# A nanobody against Rossellomorea acetaldehyde dehydrogenase

A phenylalanine sits on a loop of acetaldehyde dehydrogenase from Rossellomorea, its aromatic ring next in sequence to a flexible methionine. This enzyme was the target for a series of nanobody variants. Every structure and effect on binding described here was computed, not measured.

Target sequence: MSVSATDAAVGVIKRLREKHGPLLFHQSGGCCDGSAPICLEEGDLLIGDGDVLVGTVSQTPFYMSREQFEYWKAFDILLDVKEGRGGMFSLESAIGVRFVTTSSLKK

Starting nanobody: QLQLVESGGGLVQAGGSMRLSCAASGSIDGLAMGWHRQAPGKQRELVAAIWPRYTIYDDSVKGRFTISRDNTKNTVYLQMNSLKVEDTAVYYCARYDVLTAEASYWGQGTQVTVSS

Predicted starting complex, target first:
């Protein structure tokens, strides 16, 4: 399983990193395309044995729970951004956008 | 199991001030905590939330209410200034799951009544 990001998502990540410093992503749930990861400042979420580092996008680690990783490990993940509002604690919501993921079978 | 106990509610005149306290039975260090309120006939709504480096306020209370925490006393506070009749509600303390933004523990609530 791998994670990549669209140019739009990379642009938003860079803006957020300039404002907040180092970030992280965590995909806590979701079974379908359009699922939303949470974007936080690094250190605002304790990463432990129940978490898997899926990859890095724009210098930003992307985590998933071990349970979710086992479920999705046959897929590749694309991080994108759309208009809207992210989750209550997700940093991108303050700038009027939301991160989303889409999945595709590994080739 | 984390338990939350609210206190400090009561009757206050419009334009007045009041401070609510939420005492936790265990450590709140590093946790996302907040206040919700429920007016009669309405759904419980977010008032304010606090995380280690952020605060979030509902637009209706921004500039009037201040959330704070004292991790050494395991207590969260809500300072309410310039109170309005529409602030009348039962106020609940909550702990959040930061990943889902869902409240996972609730207190019993404290009544705030603002009279004109």

The phenylalanine is target Phe89. Numbering runs sequentially along each chain, without an antibody scheme. Each step mutated the best design so far in its binding loops, CDR1 to CDR3.

## Step 1: Arg53Gln and Leu99Ser

Arg53Gln removed a charge from CDR2, and Leu99Ser made CDR3 more polar. The starting nanobody could not be placed reliably, so neither old residue had assignable contacts. Predicted binding was weaker. Placement remained uncertain, leaving the loss unexplained, and the starting design was retained.

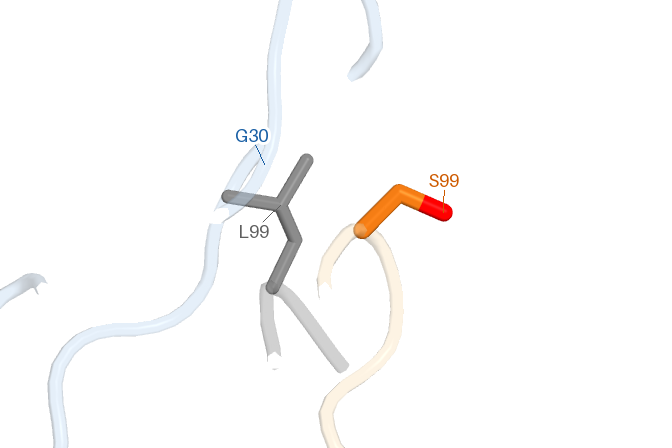
Leu99Ser near target Gly30, with the old binder laid onto the new pose, the old side chain gray, the new one orange and target residues blue. In every panel, a dashed line is a polar contact in that particular model; only those that persist from model to model count as bonds in the text.

## Step 2: Tyr96Ile and Ala101Asp

Two CDR3 residues with no known partners changed together, through Tyr96Ile and Ala101Asp. The pair was predicted to boost binding and was kept. A credible pose emerged: Ile96 rested on target Met88, while Asp101 touched Gly87 and Met88 and hydrogen-bonded to the Met88 backbone. Either mutation may have helped settle CDR3 against this loop.

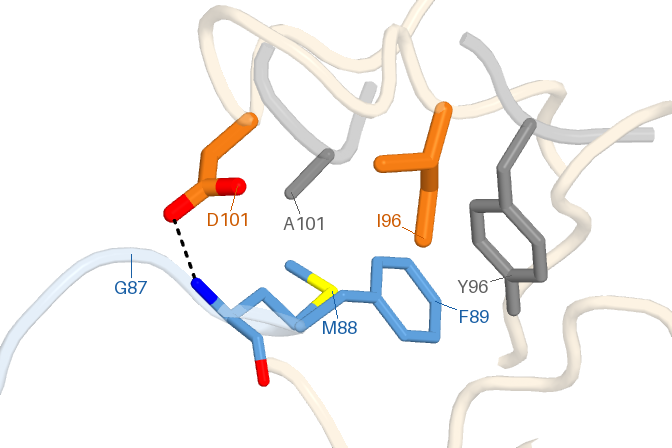
Ala101Asp and Tyr96Ile with target Gly87, Met88 and Phe89.

## Step 3: Val98His

Val98His replaced a CDR3 valine that lay against target Phe89. It was predicted to diminish binding and was dropped. The pose became uncertain, perhaps because a larger, polar ring suited this nonpolar contact poorly.

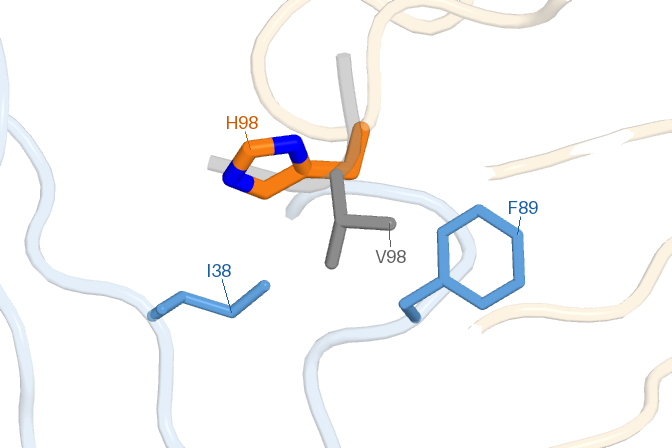
Val98His with target Ile38 and Phe89.

## Step 4: Ala32Val and Ile50Thr

Ala32Val enlarged a CDR1 residue touching target Phe89, and Ile50Thr altered a CDR2 residue that only grazed it. Predicted binding was far weaker, and neither was kept. No dependable pose remained. Crowding at position 32 or poorer support for CDR2 could have been responsible.

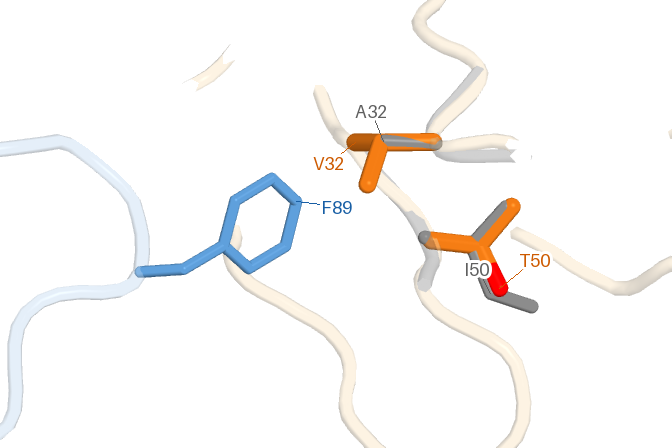
Ala32Val and Ile50Thr near target Phe89, with the variant laid onto the earlier design's pose.

## Step 5: Ile96Val

Ile96Val trimmed one carbon from a side chain resting on target Met88. Predicted binding was essentially unchanged, and isoleucine stayed. Valine still reached Met88, suggesting that the extra carbon contributed little.

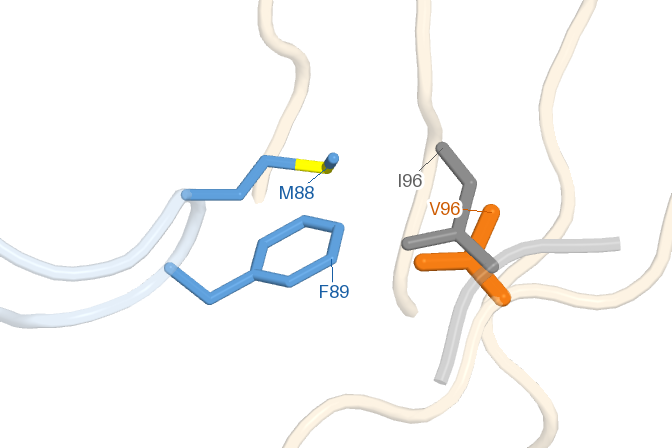
Ile96Val with target Met88 and Phe89.

## Step 6: Trp51Leu

In CDR2, Trp51Leu replaced a broad ring spanning target Leu40, Asp44 and Phe89. The mutation was predicted to stabilize the complex and was carried forward.

Leucine gave up Leu40 but held the other partners. Nanobody Ala49 now met Phe89, Pro52 met Asp44, and the Arg53 backbone hydrogen-bonded to Asp44. A smaller side chain apparently let CDR2 seat better. This came despite Ala32 leaving Phe89, and Asp44 losing a salt bridge to Arg53 and a hydrogen bond to nanobody Tyr54.

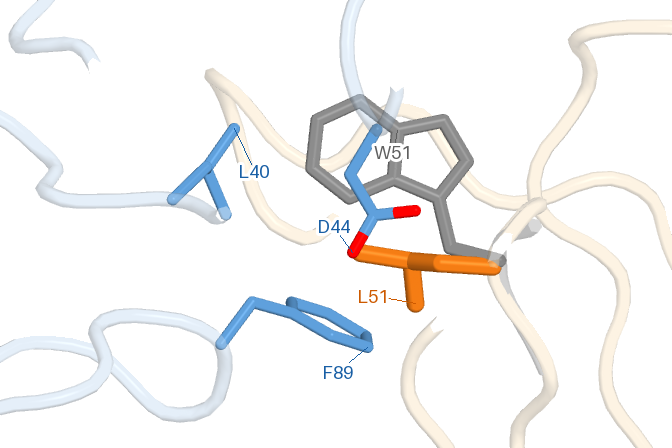
Trp51Leu with target Leu40, Asp44 and Phe89, the old binder laid onto the new pose.

## Step 7: Pro52Gln and Leu99Ile

Pro52Gln changed a partner of target Asp44, while Leu99Ile reshaped a side chain lying on target His26 and Leu45. Together they were predicted to diminish binding sharply and were discarded. Neither new residue held a steady contact. Lost proline rigidity or isoleucine's branching near the backbone may have disturbed the fit.

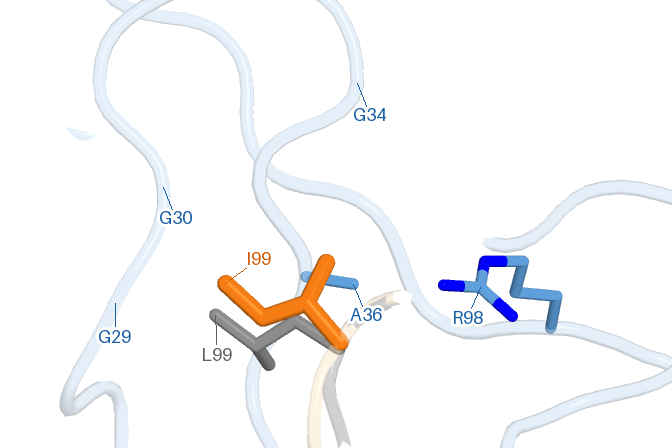
Leu99Ile with target Gly29, Gly30, Gly34, Ala36 and Arg98, the old binder laid onto the new pose.

## Step 8: Ala49Ile and Val98Trp

Ala49Ile and Val98Trp enlarged two residues bordering target Phe89. Much weaker predicted binding ruled the pair out. The nanobody could no longer be placed with confidence, plausibly because there was little spare room around the ring.

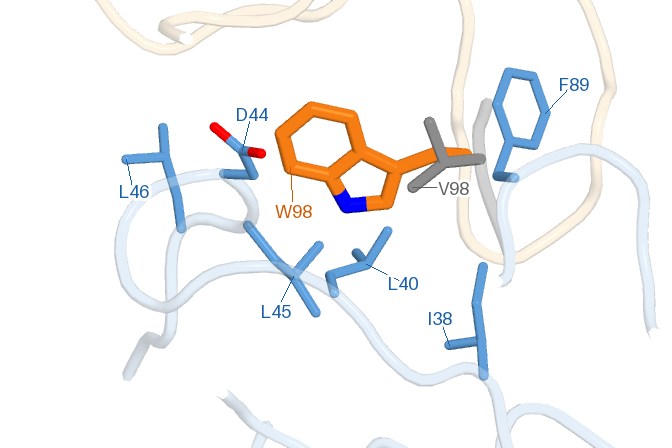
Val98Trp with target Ile38, Leu40, Asp44, Leu45, Leu46 and Phe89.

## Step 9: Gly30Pro and Arg53Gly

Gly30Pro stiffened a CDR1 position without a steady partner, and Arg53Gly removed the side chain of a residue lying against target Asp44. The pair was predicted to destabilize the complex greatly and was dropped. Pro30 reached target Leu46 and Gly53 preserved the backbone hydrogen bond to Asp44, but nanobody Leu99 left His26 and Leu45, and Tyr54 left target His20. Altered loop flexibility may have shifted the whole interface.

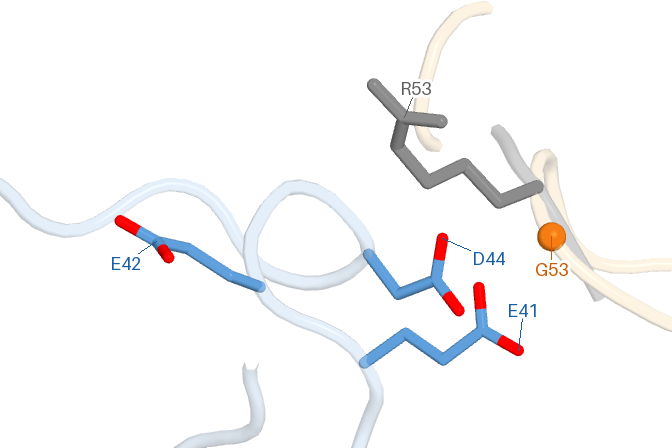
Arg53Gly with target Glu41, Glu42 and Asp44.

## Step 10: Leu51Thr and Ile56Asn

Leu51Thr and Ile56Asn put polar groups into CDR2, where both old residues touched target Phe89 and leucine also met Asp44. Predicted binding was far weaker, so both were rejected. Thr51 kept Phe89 and hydrogen-bonded to Asp44, while Asn56 traded Phe89 for a hydrogen bond to the target's Met88 backbone. These bonds probably failed to repay the lost nonpolar packing and the cost of shedding water.

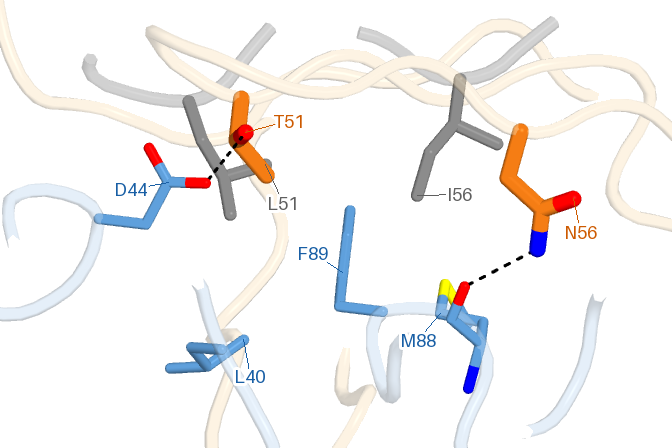
Leu51Thr and Ile56Asn with target Leu40, Asp44, Met88 and Phe89.

## Step 11: Ile56Glu

Ile56Glu alone put a charge where isoleucine had met target Phe89. It was predicted to diminish binding and was not kept. Glutamate found no lasting partner, and nanobody Tyr54 lost target His20. Position 56 seemed to prefer hydrocarbon beside the ring.

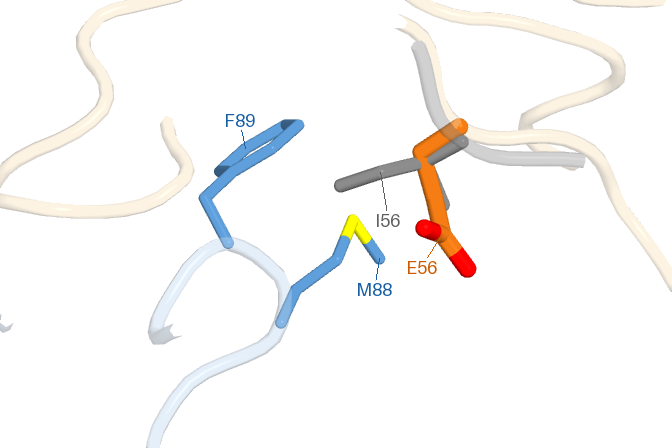
Ile56Glu with target Met88 and Phe89.

## Step 12: Arg53Ser and Ile96Thr

Arg53Ser shortened a partner of target Asp44, and Ile96Thr added a hydroxyl at a position that by now touched Phe89. The variant was set aside with much weaker predicted binding. Ser53 hydrogen-bonded to target Glu41 and Asp44, and Thr96 still met Phe89, so the contacts did not readily explain the loss.

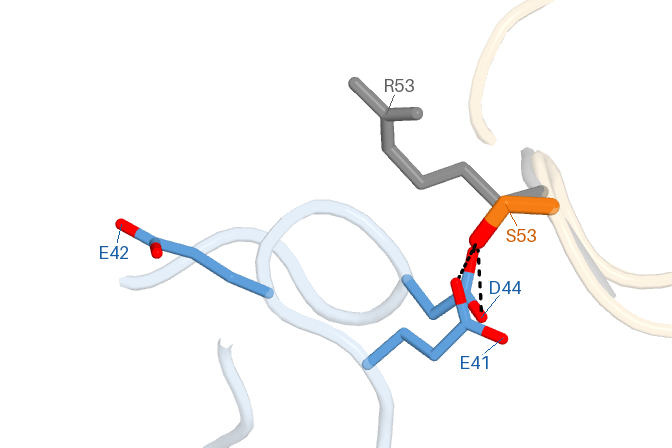
Arg53Ser with target Glu41, Glu42 and Asp44.

## Step 13: Leu51Ile and Leu99Val

Leu51Ile and Leu99Val replaced two leucines, the first against target Asp44 and Phe89, the second against His26 and Leu45. They were predicted to destabilize the complex severely, and the leucines stayed. No reliable pose was found. Both replacements branch next to the backbone, hinting that shape mattered as well as hydrophobicity.

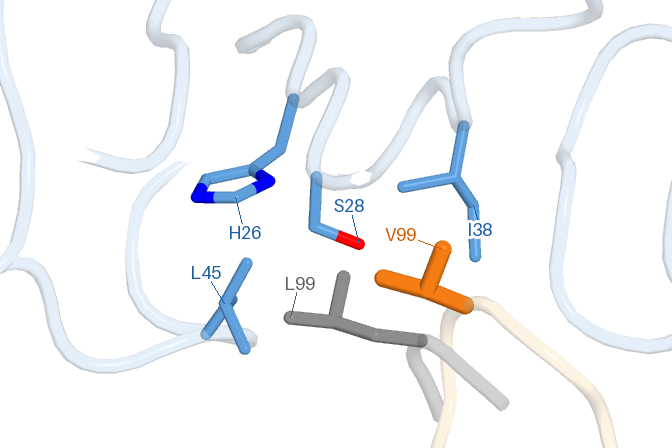
Leu99Val with target His26, Ser28, Ile38 and Leu45.

## Step 14: Arg53Lys and Ile96Met

Arg53Lys conserved the positive charge beside target Asp44, and Ile96Met replaced a branched partner of Phe89. Predicted binding was stronger, making this the best design so far.

Lys53 retained the packing and backbone hydrogen bond with Asp44, lay along target Glu41 and hydrogen-bonded to the Glu42 backbone. Met96 held Phe89, and nanobody Asp101 regained Met88. Lysine may have fitted the acidic loop better, or flexible methionine the ring, but their effects were not separated.

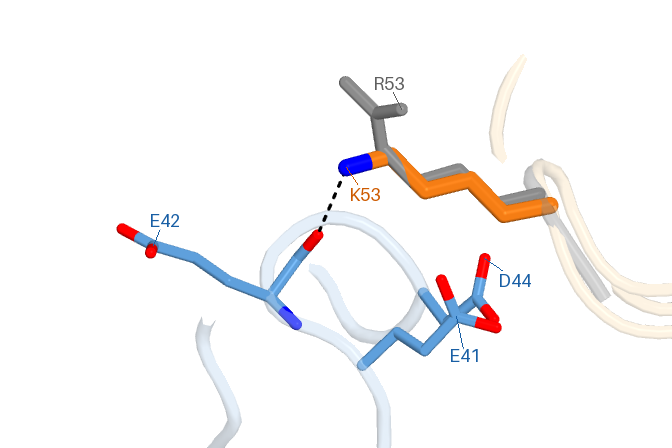
Arg53Lys with target Glu41, Glu42 and Asp44.

## Step 15: Pro52Arg

Pro52Arg placed a positive charge where proline rested on target Asp44. It was predicted to diminish binding greatly and was discarded. Arginine formed a salt bridge with Asp44, but Leu51 lost that residue, and Lys53 exchanged its Glu41 packing and Glu42 hydrogen bond for a salt bridge to Glu41. Proline's shaping of CDR2 was probably worth more than the charge pairs.

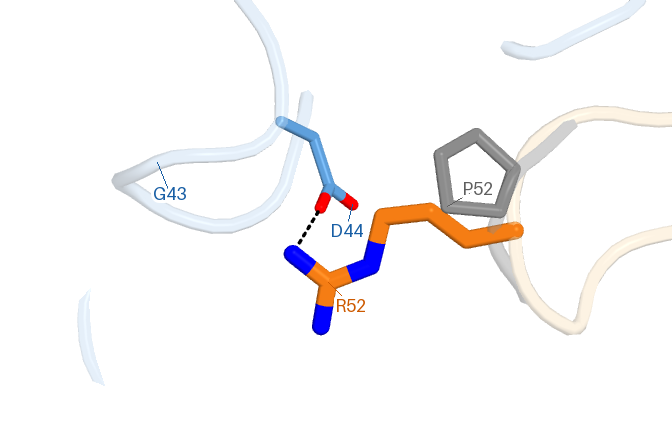
Pro52Arg with target Gly43 and Asp44, the old binder laid onto the new pose.

## Step 16: Leu51Trp

Leu51Trp restored tryptophan where leucine touched target Asp44 and Phe89. Predicted binding was far weaker, and leucine was retained. The ring reached target Leu40 again and Lys53 formed salt bridges, but Pro52 left Asp44 and Lys53 lost its bond to Glu42. The bulk appeared to unseat CDR2.

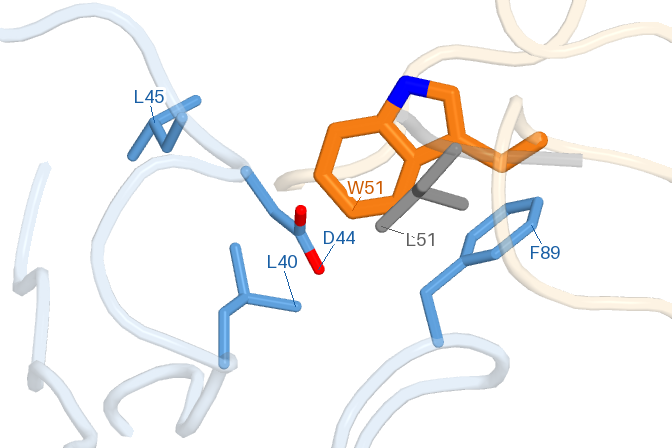
Leu51Trp with target Leu40, Asp44, Leu45 and Phe89.

## Step 17: Leu51Phe

Leu51Phe put a smaller aromatic ring at the same contact with target Asp44 and Phe89. It was predicted to destabilize the complex markedly and was dropped. Phe51 added target Leu40, but Pro52 lost Asp44 and Lys53 lost its hydrogen bonds to Glu42 and Asp44. Even this ring seemed too bulky.

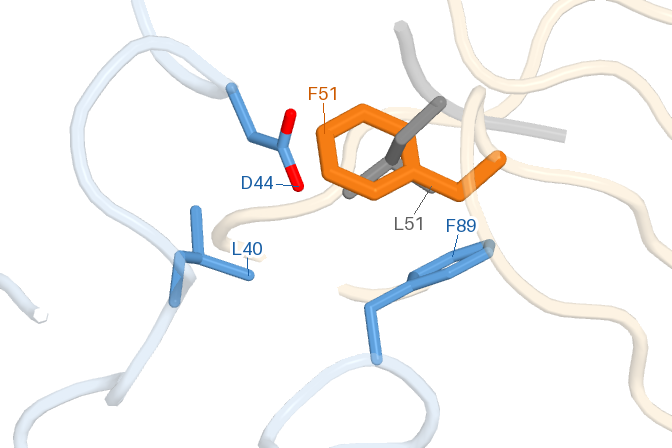
Leu51Phe with target Leu40, Asp44 and Phe89.

## What the target asks of a binder

The best design overall came from step 14 and carried Trp51Leu, Arg53Lys, Tyr96Met and Ala101Asp. Its predicted binding was far stronger than that of the starting nanobody, although its interface was modelled with only moderate confidence.

Final nanobody: QLQLVESGGGLVQAGGSMRLSCAASGSIDGLAMGWHRQAPGKQRELVAAILPKYTIYDDSVKGRFTISRDNTKNTVYLQMNSLKVEDTAVYYCARMDVLTDEASYWGQGTQVTVSS

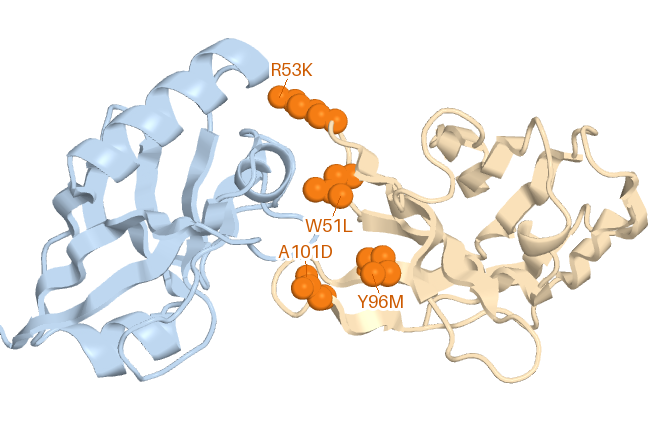
The final complex, with the target pale blue, the binder pale orange and side chains that differ from the start as orange spheres.

The predictions favored a snug nonpolar enclosure for target Phe89, built from nanobody Ala49, Leu51, Ile56, Met96 and Val98. Single mutations supported leucine over aromatic rings at 51, isoleucine over glutamate at 56 and valine over histidine at 98.

Along the target's acidic stretch from Glu41 to Asp44, they favored rigid Pro52, a long, positive residue at 53, and hydrogen bonds to Asp44 from the backbones of Lys53 and Tyr54. Elsewhere, Tyr54 lay on target His20 and Leu91, Leu99 on target His26, Ser28 and Leu45, and Asp101 on target Met88. The preferences at 49, 53, 99 and 101, and for methionine at 96, rested on paired mutations and were less certain.

The predictions disfavored bulky or polar replacements around Phe89, as well as new salt bridges and hydrogen bonds gained at the expense of the close fit of CDR2.